# Editing an antibody Fv against a Capnocytophaga adhesin domain-containing protein

The starting design is an antibody Fv whose loops sit against strands and loops in the C-terminal part of the target, an adhesin domain-containing protein from Capnocytophaga. All structures and binding outcomes here are computed predictions, not measurements.

Target sequence: MILKIVNGRLDLLSDSGGRIRTIAQSNVIDATLSDDEKSILITYSNGRTDLCNDSGGRKSTVAESNAVKAIFHKSDILITLKNGDMELRNQNGGKIRSI

Starting design: VH: EVQLVESGGGLVQPGGSLRLSCAASGFTFSGSKMNWVRQAPGKGLEWVGEILNRDLKYTTHYAESVKGRFTISRDDSKNSLYLQMNSLKTEDTAVYYCARLLRGSLDDDNPLSQTDPWGQGTTVTVSS VL: DIVMTQTPLSLSVTPGQPASISCKSSQSLEDSDGDSILNWVLQKPGQSPQRLIYEASNRDSGVPDRFSGSGSGTDFTLKISRVEAEDVGVYYCMQRKTNTTFGQGTKLEIK

This is the structural model for those sequences.
């Protein structure tokens, strides 16, 4: 499965490109699908990053503000901030360390 | 192991130009913010500027002392950082270092990730 | 820019005695999670700078435990419990909360 952002809307596509469902309606600037395809990291234009299931249901908020990108790192989440610095956070949003 | 190797230093006259390079290895260069720091003879460390990664559109920031004269660039395909220095002044005479200048550590349990090494530096001398 | 002020600027210490270096910032170095984004760097004679301490109190790998960092917010201290000859050099505090600024440096000598 593939993620696609179109004018702030996040869609989940099949490997052939057909739209399966819309995950988030607006203001998405970045998204990352987990390797098992069960979880999605969604970063919004206001700097918030959420960890969601594959239907868009929010499991947790990983970053409240200033995020521009989020990727999975083992069982944790690597957040890139607007100033170019990075943080490692757990899946519940607790900061593990600055990078 | 993380390594940073600066090159391109030399003797140049005031008003001249020089381009420094930094070759990086042992970490994901394209994901990292990079910095130039200099040290005039017998003086302290002075931050020169930074360049962010591609996700931040390679945005640059400079110290006031070099703004408008120096340009930082990078080539992620070559793991290389550059400093273009124009309109050089005698006060630009320094050893120039490249560095990540990390806030913290990549992994608290891995000793290699608990370091933030600097390069060996390259010397720029601006004199008549 | 955040101004970093070190005291003293020079220190002459008998081997085996403690040393203490103060660093003060013009603004709080705490991030939104309460961590102070302050590093300590040592430049030994003829060498490149090397990081000793990150986030005020965490030693880098290979740094002896006689080095300890403390403080938060705007006031920070680096202590060496027992100075050795290999500790000579210039110590800088450095903030990374925003861009980067360094203290003036503290030169440590053995007397």
């Amino acid at each position: 499965m593939i993620l696609k952002i179109v004018n702030g809307r996040l869609d989940l596509l099949s490997d052939s490109g057909g739209r399966i469902r819309t995950i988030a309606q607006s203001n998405v600037i970045d998204a990352t699908l987990s390797d098992d395809e069960k979880s999605i990291l969604i970063t919004y234009s206001n700097g918030r990053t959420d960890l969601c299931n594959d239907s868009g249901g929010r499991k947790s908020t990983v970053a409240e503000s200033n995020a521009v990108k989020a990727i999975f790192h083992k069982s944790d989440i690597l957040i890139t901030l607007k100033n170019g610095d990075m943080e490692l956070r757990n899946q519940n949003g607790g900061k593990i360390r600055s990078i | 192991e993380v390594q940073l190797v600066e090159s391109g230093g030399g003797l140049v006259q005031p008003g001249g130009s020089l381009r420094l390079s930094c070759a990086a290895s042992g970490f994901t260069f394209s994901g990292s913010k990079m910095n130039w720091v200099r040290q005039a003879p017998g003086k302290g460390l002075e931050w020169v500027g930074e360049i962010l990664n591609r996700d931040l559109k390679y945005t640059t920031h400079y110290a006031e002392s070099v703004k408008g004269r120096f340009t930082i660039s990078r080539d992620d395909s070559k793991n290389s950082l550059y400093l273009q220095m124009n309109s050089l002044k005698t006060e630009d005479t320094a050893v120039y270092y490249c560095a990540r200048l990390l806030r913290g550590s990549l992994d608290d349990d891995n000793p290699l990730s608990q370091t933030d090494p600097w390069g060996q530096g390259t010397t720029v001398t601006v004199s008549s | 820019d955040i101004v970093m002020t070190q005291t003293p600027l020079s220190l002459s210490v008998t081997p085996g005695q403690p040393a203490s270096i103060s660093c003060k910032s013009s603004q709080s170095l705490e991030d939104s999670d309460g961590d102070s984004i302050l590093n300590w760097v040592l430049q030994k004679p003829g060498q490149s700078p090397q990081r000793l301490i990150y986030e005020a109190s965490n030693r880098d790998s290979g740094v002896p435990d006689r080095f300890s960092g403390s403080g938060s917010g705007t006031d920070f201290t680096l202590k060496i419990s027992r100075v050795e000859a290999e500790d000579v050099g210039v110590y800088y505090c450095m903030q990374r909360k925003t861009n980067t600024t360094f203290g003036q440096g503290t030169k440590l000598e053995i007397k």

Numbering is sequential along each chain, and binder residues are marked VH or VL. Target Asp85 forms salt bridges with VH Lys33, VH Arg103 and VL Arg96. Around it, binder aspartates pair with target Lys69, Arg89, Lys95 and Arg97, while the CDR-H3 backbone hydrogen-bonds to the end of the target chain. This design is the current lead as editing begins.

## VH R103P and VH L106V

What happens to affinity when VH R103P and L106V are introduced?

Prediction: Affinity falls.

In CDR-H3, proline still touches target Asp85 but loses arginine's salt bridge to it and the backbone hydrogen bond with target Ile99. Valine gives up leucine's contacts with target Arg97 and Ile99. This variant cannot separate the two effects.

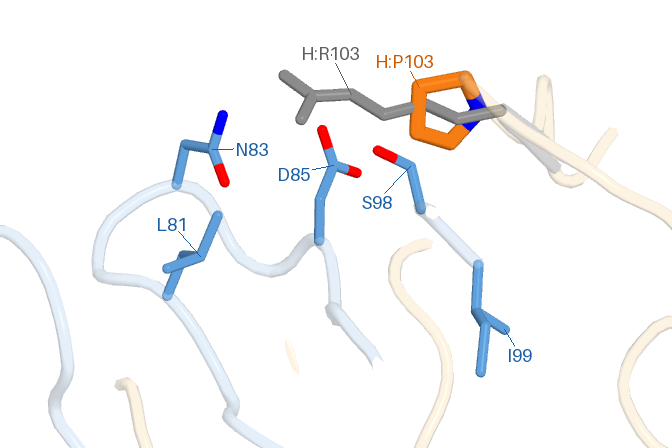
VH R103P near target Asp85 and Ile99, with the old side chain gray, the new one orange and target residues blue. Each close-up shows one of several predicted models, with close polar atoms joined by dashes; only those that persist from model to model count as bonds in the text.

## VH D55F

If you try VH D55F, what do you anticipate for binding?

Prediction: A decline.

VH Asp55, in CDR-H2, forms a salt bridge with target Lys69. Phenylalanine rests against the lysine but cannot balance its charge, a likely cost. VH Leu52 and Leu56 also lose contact with target Gly84.

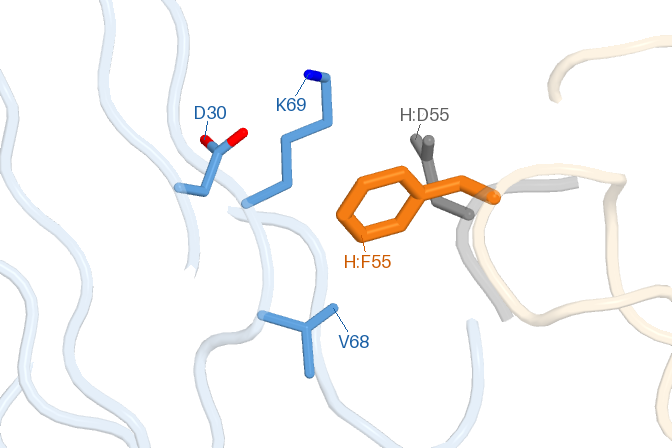
VH D55F with target Asp30, Val68 and Lys69.

## VH D55F and VH D108P

Do VH D55F and D108P together reduce binding?

Prediction: Yes, sharply.

The new side chains still touch target Lys69 and Arg97, respectively, but neither keeps its salt bridge. Since D55F alone does less harm, D108P appears to add to the loss, perhaps by removing charge or constraining CDR-H3.

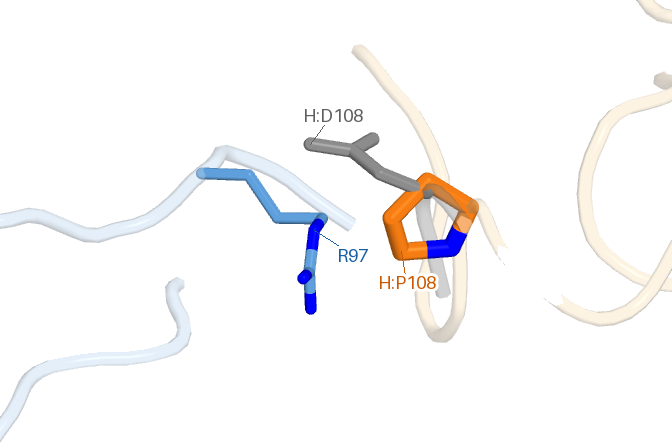
VH D108P beside target Arg97.

## VH L106V and VH N110D

What is the expected outcome of VH L106V with N110D?

Prediction: Probably improved binding.

Within CDR-H3, valine keeps the backbone hydrogen bond to target Arg97 but loses leucine's packing against target Ile99. VH position 110 has no lasting target contact before or after. VH Arg103 gains a salt bridge with target Glu87, so the loop may settle differently, though neither edit can be credited alone. Both carry forward in the current lead.

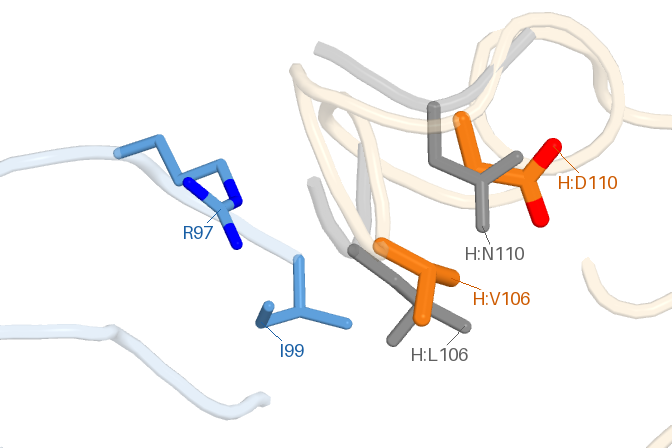
VH L106V and N110D with target Arg97 and Ile99.

## VH D55F

What happens to affinity when VH D55F enters this updated lead?

Prediction: Affinity falls.

Phenylalanine again keeps contact with target Lys69 without the salt bridge. VH Leu56 also loses target Gly84, and VH Arg103 loses target Glu87 and Ser98, suggesting that the disturbance spreads beyond CDR-H2.

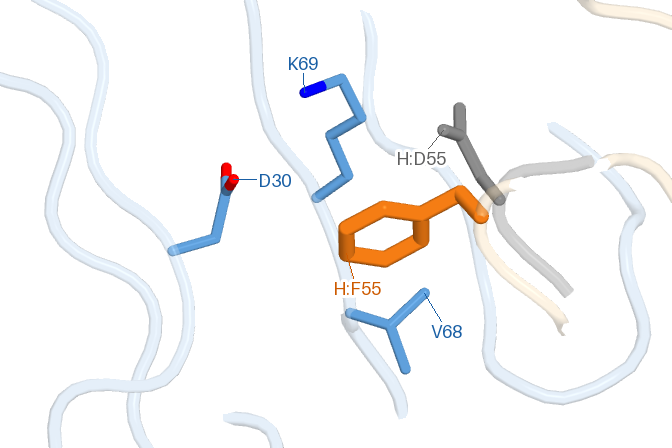
VH D55F near target Asp30, Val68 and Lys69.

## VH R103N and VH D108S

What would you anticipate for binding from VH R103N with D108S?

Prediction: A steep decline.

Asparagine hydrogen-bonds to target Asp85 and keeps the backbone bond with target Ile99, but loses arginine's salt bridges to target Asp85 and Glu87 and its bond to the target Met86 backbone. Serine loses aspartate's pairing with target Arg97. Short neutral groups seem poor substitutes for these charges, though each edit's share is unknown.

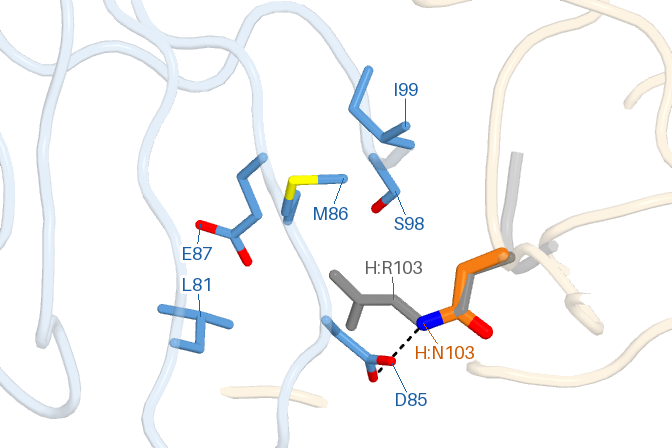
VH R103N with target Asp85, Met86, Glu87 and Ile99.

## VH L56G and VH D107Q

Does combining VH L56G and D107Q reduce binding?

Prediction: Yes, by a large margin.

VH Leu56 in CDR-H2 nestles against target Val68, Lys82 and Gly84, whereas glycine only grazes Lys82. In CDR-H3, VH position 107 just brushes target Arg97 either way, and VH Arg103 loses target Glu87. Lost leucine packing is a plausible cause, but no variant isolates it.

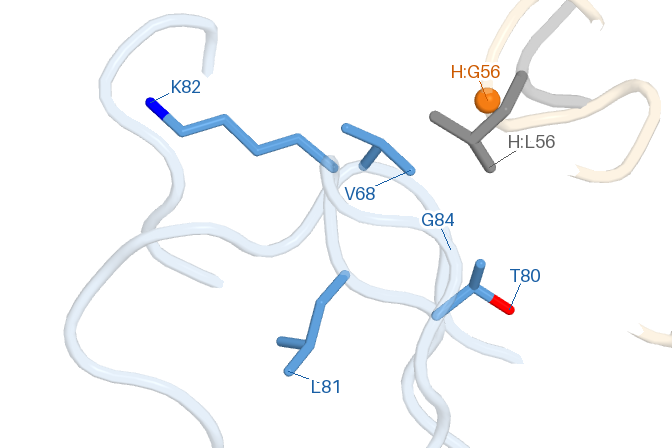
VH L56G with target Val68, Lys82 and Gly84.

## VH D55F and VL D33W

What outcome is expected from VH D55F with VL D33W?

Prediction: Probably diminished binding.

The VH edit removes the salt bridge to target Lys69. In CDR-L1, tryptophan trades a salt bridge with target Arg89 for a hydrogen bond to target Glu87 and contact with target Gly94. Although VH Asp109 newly pairs with target Lys74, the result resembles D55F alone.

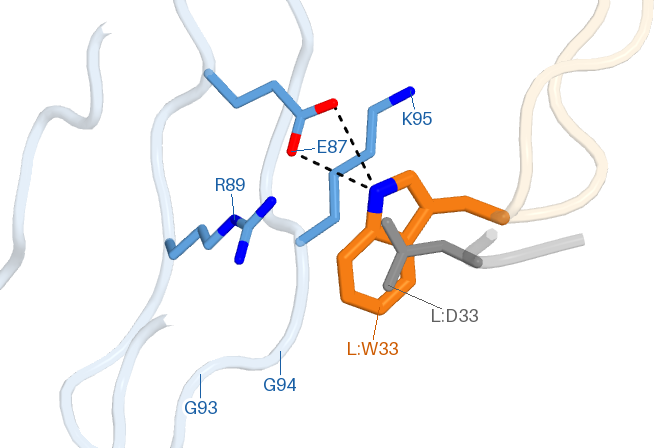
VL D33W with target Glu87, Arg89, Gly94 and Lys95.

## VH P111I

How does affinity respond to VH P111I?

Prediction: Affinity falls.

VH Pro111 makes no persistent target contact, and isoleucine only skims target His73 and Ile99. VH Asp108 gains a hydrogen bond to that histidine, but VH Arg103 loses target Glu87 and Ser98, and VH Ser105 loses its bond to target Arg97. Proline may help by holding CDR-H3 in shape.

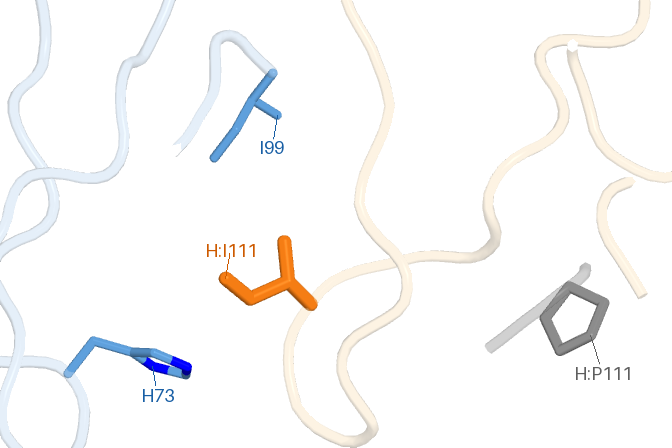
VH P111I near target His73 and Ile99, with the old binder overlaid on the new pose.

## VH R103P

If you try VH R103P alone, what do you anticipate for binding?

Prediction: A large decline.

Proline lies against target Asp85 and Ile99, but the salt bridges to target Asp85 and Glu87 vanish, as do the hydrogen bonds to target Met86 and Ile99. It has neither a positive charge nor a backbone NH, and both probably matter here.

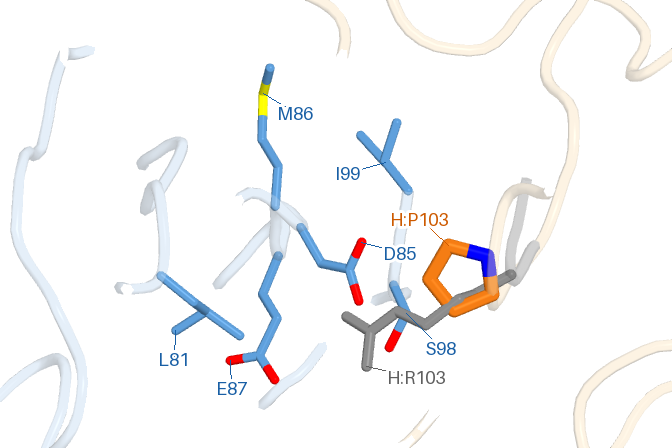
VH R103P with target Asp85, Met86, Glu87 and Ile99.

## VL R96L

Does VL R96L reduce binding?

Prediction: Yes, greatly.

VL Arg96 in CDR-L3 forms a salt bridge with target Asp85, which leucine hardly reaches. New CDR-H3 hydrogen bonds to target Ser98 and Ile99 do not compensate, and VH Arg103 loses target Glu87. Target Asp85 seems to need positive partners from both chains.

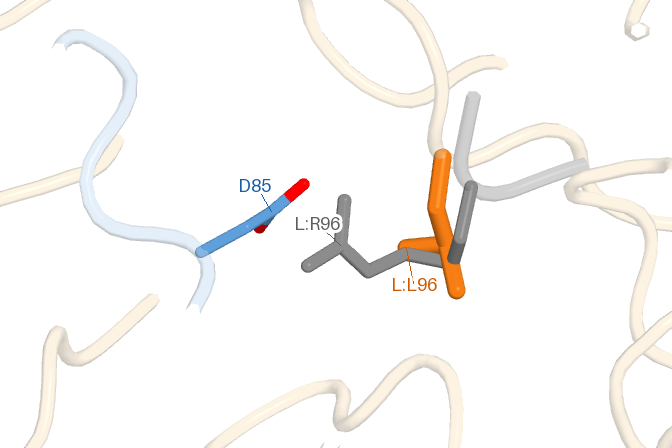
VL R96L beside target Asp85.

## VH S32F

What is the expected outcome of VH S32F?

Prediction: Probably improved binding.

VH Ser32 in CDR-H1 has no stable target contact, while phenylalanine reaches target Met86. An aromatic ring suits methionine's nonpolar side chain, which likely explains the gain. VH Gly104 adds a backbone hydrogen bond with target Ile99. VH Arg103 loses target Glu87 and Ser98, so those contacts appear dispensable. The edit joins the current lead.

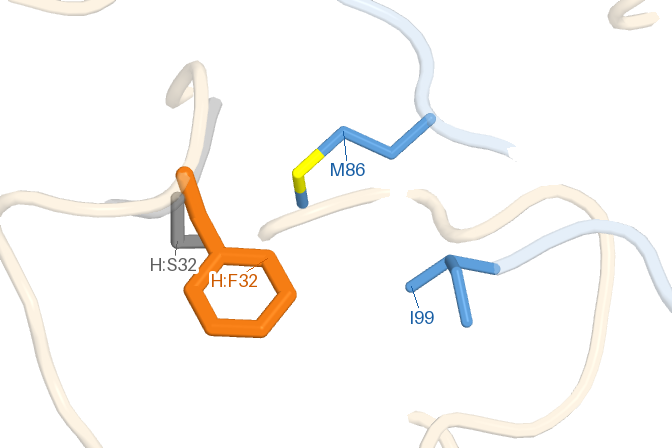
VH S32F with target Met86 and Ile99.

## VH D55F

What happens to affinity when VH D55F is added to the lead carrying VH Phe32?

Prediction: Affinity falls.

The salt bridge to target Lys69 disappears, along with the contact between VH Leu56 and target Gly84. These losses recur in every background tried, suggesting that ring packing cannot replace aspartate here.

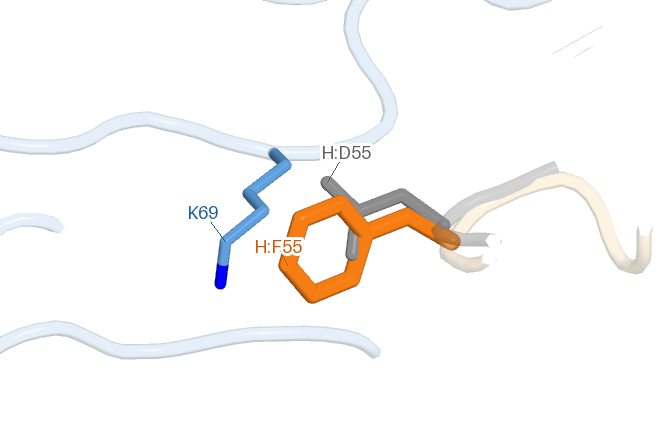
VH D55F beside target Lys69.

## VH L102N

What would you anticipate for binding from VH L102N?

Prediction: A severe decline.

Both leucine and asparagine at this CDR-H3 position sit against target Ile99, and VH Asp109 even gains a salt bridge with target Lys74. The contacts do not explain the drop. Burying a polar amide against isoleucine may be costly.

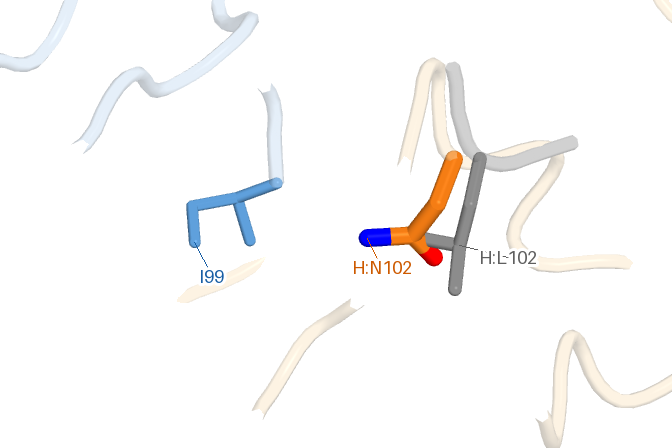
VH L102N beside target Ile99.

## VL D33W

Does VL D33W alone reduce binding?

Prediction: No, binding holds about steady.

Tryptophan gives up the salt bridge to target Arg89 but lies against target Arg89, Gly94 and Lys95. It also replaces a close like-charge approach to target Glu87 with a hydrogen bond. Gains and losses seem to cancel, and the current lead stays.

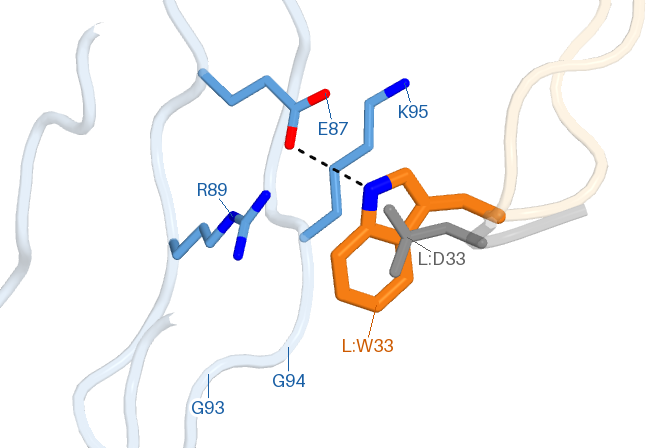
VL D33W among target Glu87, Arg89, Gly94 and Lys95.

## What this target wants from a binder

The best design overall carries VH S32F, L106V and N110D. It is predicted to bind far better than the start, with a confidently modelled interface.

Final design: VH: EVQLVESGGGLVQPGGSLRLSCAASGFTFSGFKMNWVRQAPGKGLEWVGEILNRDLKYTTHYAESVKGRFTISRDDSKNSLYLQMNSLKTEDTAVYYCARLLRGSVDDDDPLSQTDPWGQGTTVTVSS VL: DIVMTQTPLSLSVTPGQPASISCKSSQSLEDSDGDSILNWVLQKPGQSPQRLIYEASNRDSGVPDRFSGSGSGTDFTLKISRVEAEDVGVYYCMQRKTNTTFGQGTKLEIK

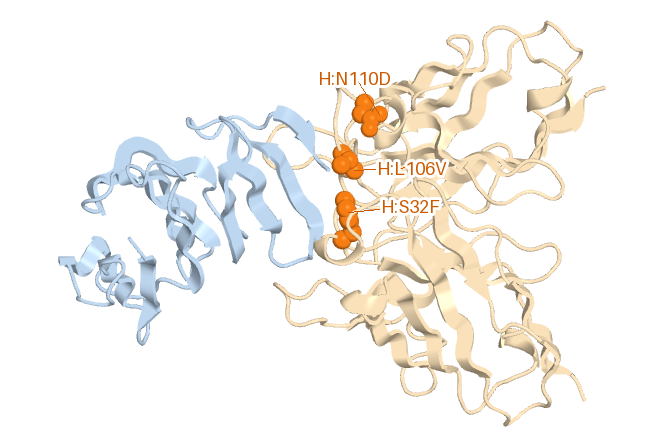
The final complex, with the target pale blue, the binder pale orange and side chains that differ from the start as orange spheres.

The predictions favor positive side chains around target Asp85, especially VH Arg103 and VL Arg96, and aspartates at VH 55 and 108 facing target Lys69 and Arg97. They favor nonpolar packing alongside those charges: VH Phe32 on target Met86, VH Leu102 on target Ile99 and, less certainly, VH Leu56 by target Val68. VH Val106 and Asp110 are supported only as a pair, while VL 33 accepts aspartate or tryptophan.

The predictions argue against neutralizing the partners of target Asp85, Lys69 or Arg97, putting a polar side chain at VH 102, introducing proline at VH 103 or 108, and replacing VH Pro111 merely because it makes no direct contact.